# Mutating a minibinder against pyridoxamine 5'-phosphate oxidase

The target was pyridoxamine 5'-phosphate oxidase from Actinomycetes.

Target sequence: MRPDMTAFSETQRQEFLADLHVGVLSVAAGDRPPASVPIWYGYTPGGNILISTGASSRKARLIEQAGAVSLVVQREEPPYQYVVVEGTVVDTTTPTPLNVREDIAIRYLGEDGGRAFVKSLEGQQSVLFTIRPDRWITADFSGEL

Starting binder sequence: QDNLTAKELIDLFEKLRAEWEEIYRTQGVDAARDAIFAFFDASSGRLRHLAIANVNQVLGPDY

A model of the two together, with the target as the first chain:
């Protein structure tokens, strides 16, 4: 059973997450408040969330330790809407496959910019976390604003 | 919104990363974060996405 806020249908929340947003990733951080960071992600409706980051980063260590994350995406202009996904890490791949790095970068920078960006990072070690969405929290304030 | 070619975009990314890495080394994570977010606030489109990428590249030990 998944308790959802009822603002979006299953199709609508998946399409919202697939639309272009910079997400805020949050992960448990032991004695400190949760680590929160703006991040690029990949997602196709019905699929898993893909996060590629530096293999030696603090967030990578924390994601590996927690095995779970929260990701928030939102509109910053009307209609005001947001989606939160609570997810479980179901796969970790080091390094991130090239096609996945490119797909994510192209999403944010366009085809030429994204390919050039990935090439500029050649030799830097990445890790890919594949995250299964477990619970969705959605809000749609379009009727209120 | 920006007129940058792919090369110009990546040249800018690398220049900003180097500048922010220097701030990180000399002044610490809070100063570097503030500089990156000041750039983010002053920009739009793909330039904002580059700021996010630099959070990952520059602040990785702390984030």

All structures and binding changes below came from a model's assessment of each variant's interface, and none was measured.

Variant 1. With p.Gly60Asp in place, predicted binding was weaker than for the starting design, which remained the current lead. Gly60, in the binder's third helix, had shared a backbone-to-backbone hydrogen bond with target Arg58. The variant could not be placed reliably on the target, so its contacts were unknown. Such a close approach of two backbones may have left little room for a charged side chain.

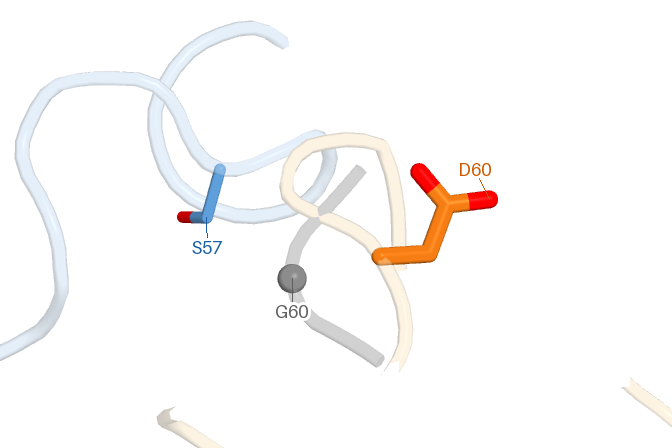
Mutation p.Gly60Asp is overlaid on the lead's pose near target Ser57, with the old residue in gray, the new side chain in orange and the target in blue. Throughout, dashed lines are the polar contacts of just the one model drawn; a bond that most other predictions lack is treated as absent in the text.

Variant 2. The modeled complex suggested that p.Ala53Asn loosened binding relative to the current lead. The alanine's methyl group, on helix 3, had nestled against target Trp40 and Phe117, whereas asparagine yielded no trustworthy arrangement. A larger, polar amide probably suited this aromatic surface poorly.

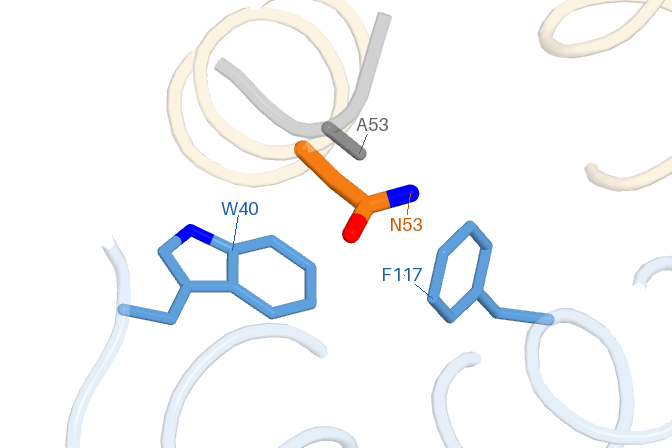
Mutation p.Ala53Asn is shown with target Trp40 and Phe117.

Variant 3. Mutation p.Tyr63Phe seemed not to matter for predicted binding and was not kept. The binder's last residue, in a loop, hydrogen-bonded through its backbone to target Lys59 both before and after, which suggested that the tyrosine hydroxyl was dispensable. Elsewhere, binder His49 lost its backbone hydrogen bond to target Trp40, and binder Leu50 lost contact with target Leu109, at no evident net cost.

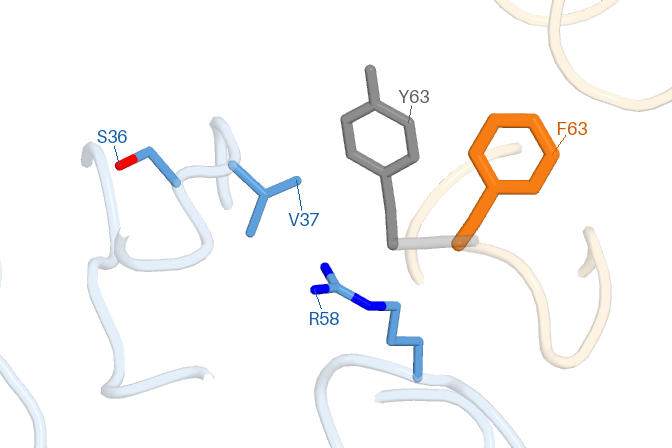
Mutation p.Tyr63Phe is shown with target Ser36, Val37 and Arg58.

Variant 4. With p.Tyr63Gln in place, computed binding was weaker than for the current lead. Glutamine could in principle have made the same backbone bond to target Lys59, yet the model found no dependable complex. Since phenylalanine had been tolerated, the missing aromatic ring was a plausible cause.

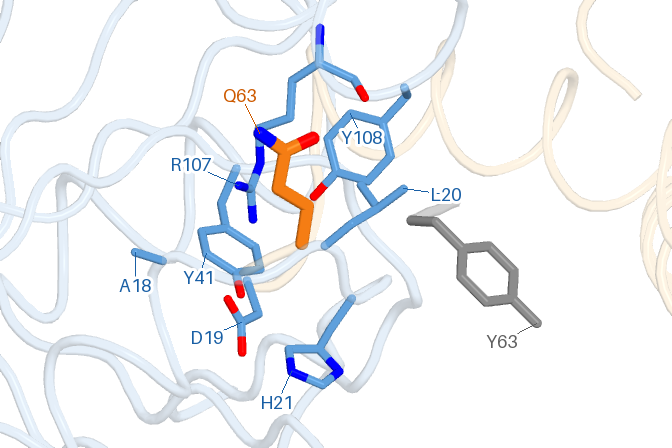
Mutation p.Tyr63Gln is overlaid on the lead's pose, with target residues including Leu20, Tyr41 and Tyr108.

Variant 5. Modeling suggested that p.Arg46Gln loosened binding compared with the current lead. Arg46, on binder helix 3, had lain against target Leu109 and hydrogen-bonded to its backbone. The variant's placement was uncertain. Arginine offers a long hydrocarbon stem ending in hydrogen-bond donors, and the shorter glutamine may have been unable to do both jobs.

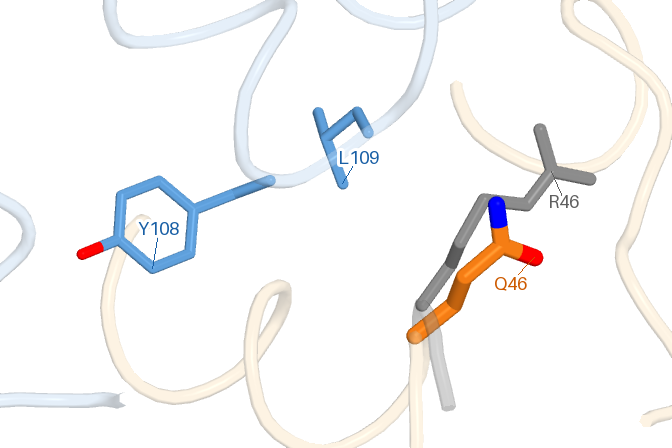
Mutation p.Arg46Gln is shown with target Tyr108 and Leu109.

Variant 6. Mutation p.Ile10Ser seemed to hurt predicted binding, and the current lead stood. Ile10, on binder helix 1, had rested against target Ala116 and Phe117. No convincing complex emerged with serine, whose small, polar side chain would probably have left that hydrophobic patch poorly covered.

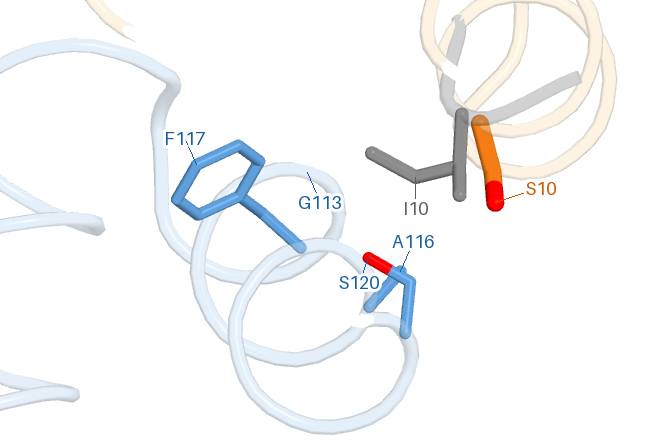
Mutation p.Ile10Ser is overlaid on the lead's pose beside target Gly113, Ala116, Phe117 and Ser120.

Variant 7. With p.Tyr63Glu in place, binding was expected to be weaker than for the current lead. The model was too unsure of this complex to show whether the terminal backbone bond to target Lys59 survived. An acid might look attractive near target Arg58 and Lys59, but any attraction apparently failed to make up for the lost ring.

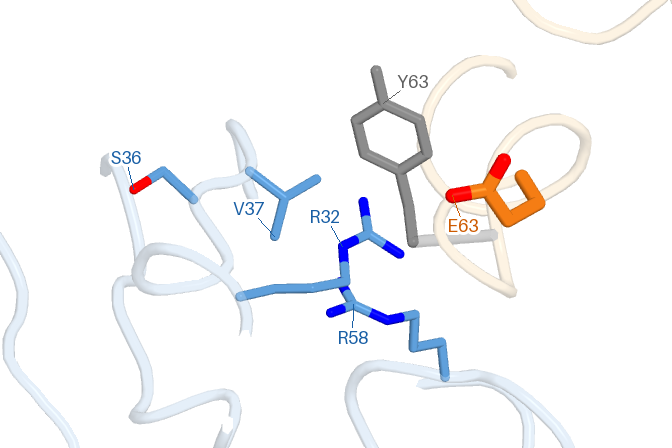
Mutation p.Tyr63Glu is overlaid on the lead's pose beside target Arg32, Ser36, Val37 and Arg58.

Variant 8. The model suggested that p.Ile10Leu loosened binding relative to the current lead. The helix 1 contacts with target Ala116 and Phe117 gave way to an unresolved interface. Leucine matches isoleucine in size and is similarly hydrophobic, but branches farther from the backbone. Together with the serine result, this implied that shape mattered here as well as hydrophobicity.

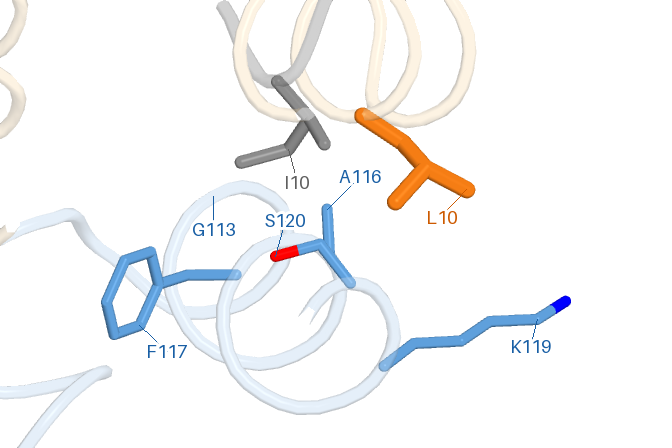
Mutation p.Ile10Leu is shown with target residues including Ala116, Phe117 and Ser120.

Variant 9. Mutation p.Leu9Ile appeared to hurt modeled binding and was set aside. Leu9, on binder helix 1, had only grazed target Leu109 and Gly113, and the variant had no reliable placement. Such light contacts did not explain the loss, although branching next to the backbone might have disturbed the helix.

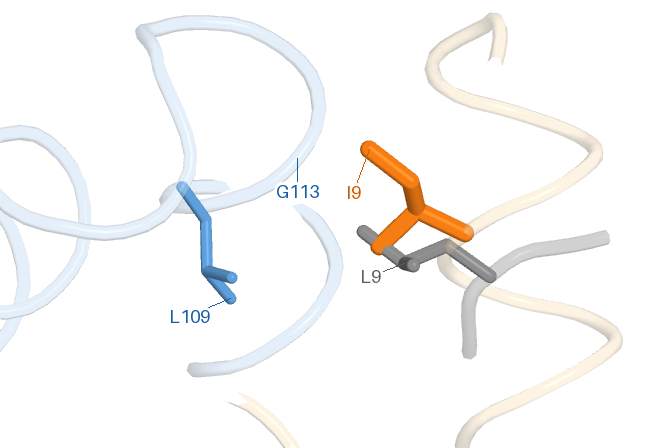
Mutation p.Leu9Ile is shown with target Leu109 and Gly113.

Variant 10. With p.Ala6His in place, predicted binding was weaker than for the current lead, still the starting design. Ala6, on binder helix 1, had sat against target Asp112, while the histidine variant could not be positioned with confidence. A ring may have been too bulky for a space that held a methyl group.

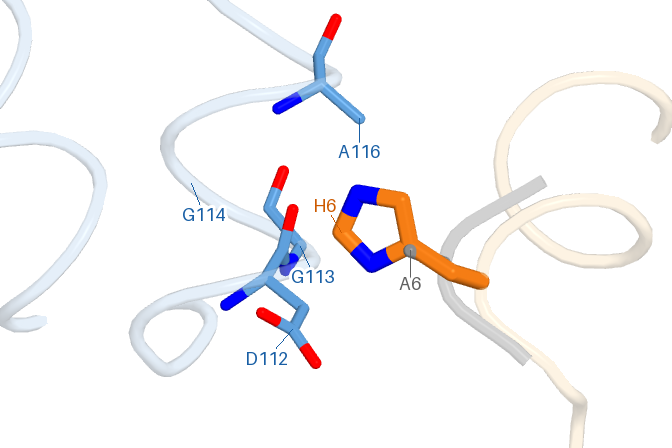
Mutation p.Ala6His is overlaid on the lead's pose beside target Asp112, Gly113, Gly114 and Ala116.

Variant 11. The modeled complex suggested that p.Asn56His tightened binding greatly, and this variant became the current lead. Asn56, on binder helix 3, had hydrogen-bonded to target Lys59. Histidine kept a bond to that residue, added one to the backbone of target Pro38, and pressed against target Val37, Ile39 and Lys59. Binder Phe37, on helix 2, also gained contact with target Pro38. The imidazole ring likely suited this site by combining a flat packing surface with nitrogens able to hydrogen-bond.

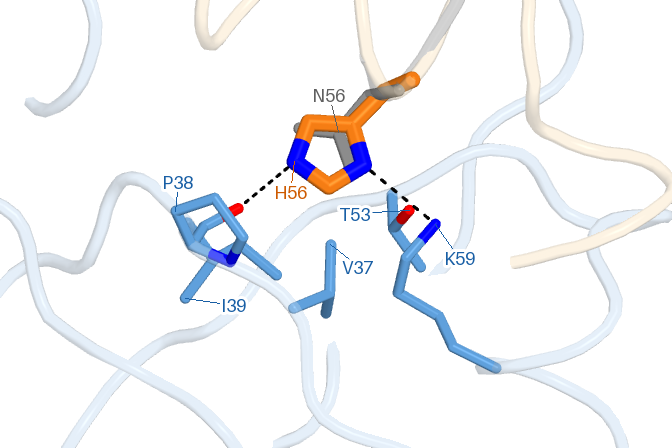
Mutation p.Asn56His is shown with target Val37, Pro38, Ile39, Thr53 and Lys59.

Variant 12. Mutation p.His49Asn seemed to hurt predicted binding severely and was dropped. His49, on binder helix 3, had leaned against target Trp40 and Tyr108. Asparagine still touched both and even added a hydrogen bond to the Tyr108 backbone, so the contacts alone did not explain the result. Perhaps a ring fitted these aromatic neighbors better than an amide did.

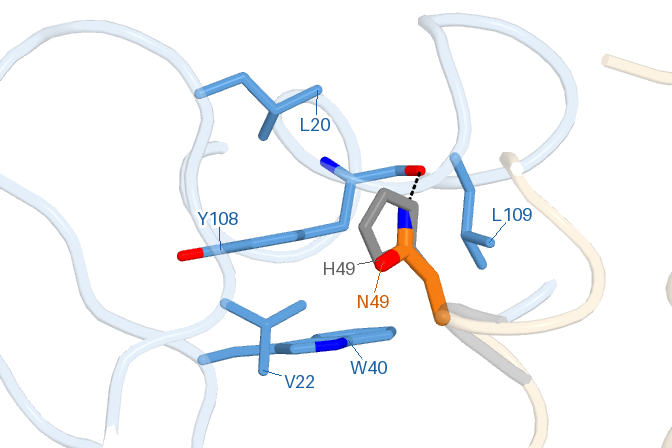
Mutation p.His49Asn is shown with target residues including Trp40, Tyr108 and Leu109.

Variant 13. With p.Ile52Leu in place, computed binding was far weaker than for the current lead. Ile52, on binder helix 3, had fitted among target Val22, Pro38, Ile39 and Trp40, but leucine produced no credible complex. So large an effect from moving a branch suggested a hydrophobic site with a strict shape preference.

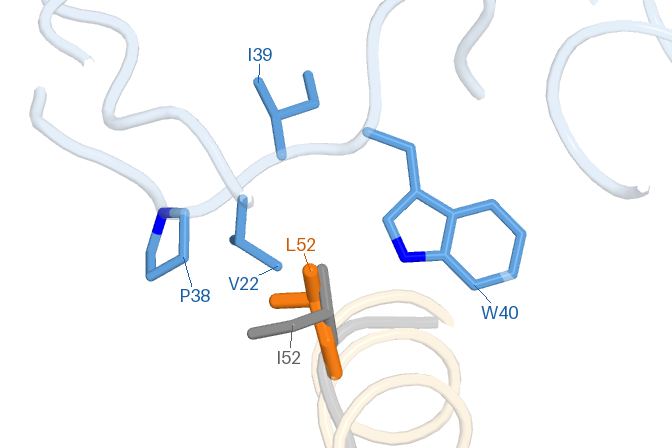
Mutation p.Ile52Leu is shown with target Val22, Pro38, Ile39 and Trp40.

Variant 14. Modeling suggested that p.Ile52Asn loosened binding sharply compared with the current lead. The isoleucine's fit against the same hydrophobic cluster was replaced by an uncertain arrangement. Asparagine probably combined a shape mismatch with the cost of stripping water from a polar group.

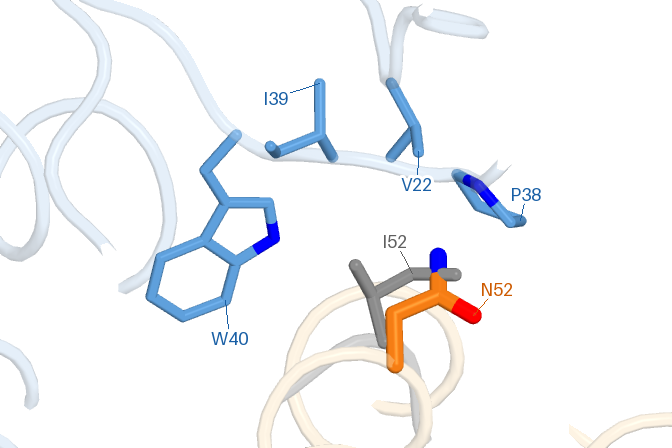
Mutation p.Ile52Asn is shown with target Val22, Pro38, Ile39 and Trp40.

Variant 15. Mutation p.His56Tyr appeared to hurt modeled binding badly, so the current lead kept its histidine. That residue had supplied both packing and hydrogen bonds around target Pro38 and Lys59, while tyrosine's contacts could not be established. An aromatic ring alone was apparently not enough: tyrosine was probably too long, with its polar group out of position.

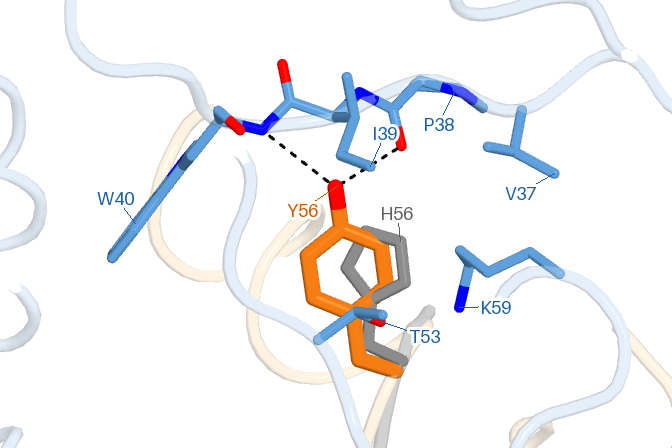
Mutation p.His56Tyr is shown with target residues including Val37, Pro38, Ile39 and Lys59.

Variant 16. With p.Tyr63Gln in place, this time alongside binder His56, predicted binding was far weaker than for the current lead. The terminal tyrosine had still made its backbone bond to target Lys59, and glutamine again left the complex in doubt. The gain at position 56 did not seem to remove the need for a terminal ring.

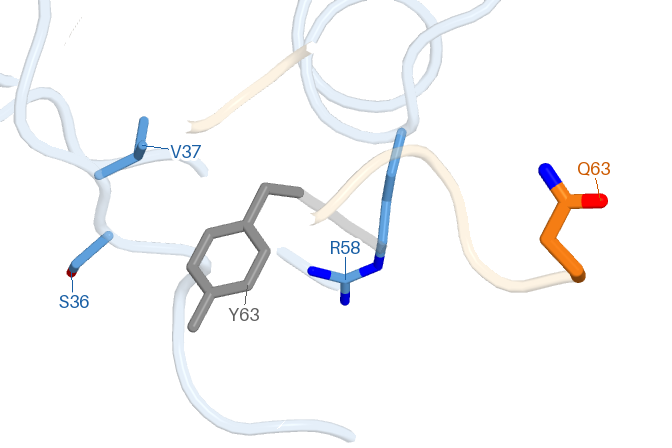
Mutation p.Tyr63Gln is overlaid on the lead's pose beside target Ser36, Val37 and Arg58.

Variant 17. The modeled complex suggested that p.Val55Phe tightened binding greatly, and it joined His56 in the current lead. Val55, on binder helix 3, had scarcely reached target Val37, whereas phenylalanine settled against it. The larger side chain probably closed a gap and buried more nonpolar surface on this target strand.

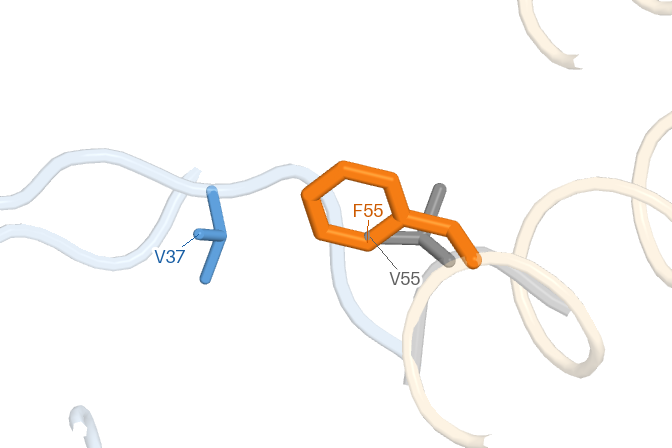
Mutation p.Val55Phe is shown with target Val37.

Variant 18. Mutation p.Pro61Lys seemed to help predicted binding and was carried into the current lead. At this position in binder helix 3, proline and lysine alike only brushed target Arg58, so local contacts did not explain the gain. Elsewhere, binder Arg48 formed a new salt bridge with target Glu76. Removing proline's backbone constraint may have let the helix settle differently.

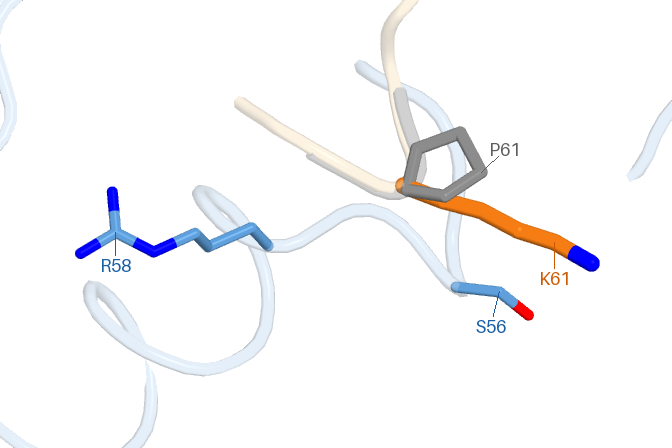
Mutation p.Pro61Lys is shown with target Ser56 and Arg58.

The best design overall was variant 18, which carried p.Val55Phe, p.Asn56His and p.Pro61Lys. Its interface was modeled with confidence, and its predicted binding was far stronger than that of the starting design.

Final binder sequence: QDNLTAKELIDLFEKLRAEWEEIYRTQGVDAARDAIFAFFDASSGRLRHLAIANFHQVLGKDY

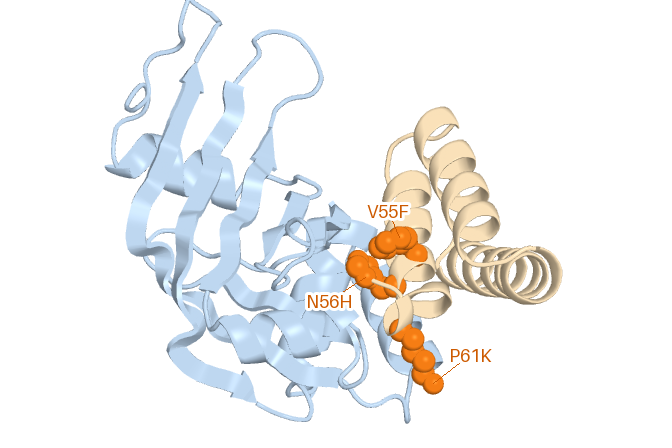
The whole final complex is shown with the target in pale blue, the binder in pale orange and the side chains changed by p.Val55Phe, p.Asn56His and p.Pro61Lys as orange spheres.

The predictions favored a binder whose third helix carried most of the interface, with closely fitted side chains along target Val37 to Trp40. On the binder, that meant histidine at 49, isoleucine at 52, a small alanine at 53, a large hydrophobic ring at 55, and a histidine at 56 that could both pack and hydrogen-bond. Around this core, binder Arg46 reached the backbone of target Leu109, and binder Gly60 approached target Arg58. Lysine was preferred to proline at binder position 61, perhaps indirectly.

Outside that helix, the predictions favored keeping binder Ala6, Leu9 and Ile10 against the target's helical surface from Leu109 to Phe117. They also favored an aromatic residue at binder position 63, where tyrosine lay against target Val37 in the final model. The changes to avoid were added bulk or polarity at binder positions 6, 53 and 60, swaps between leucine and isoleucine at 9, 10 and 52, small polar residues at 10 and 52, a shorter side chain at 46, an oversized ring at 56, and loss of the ring at 49 or 63.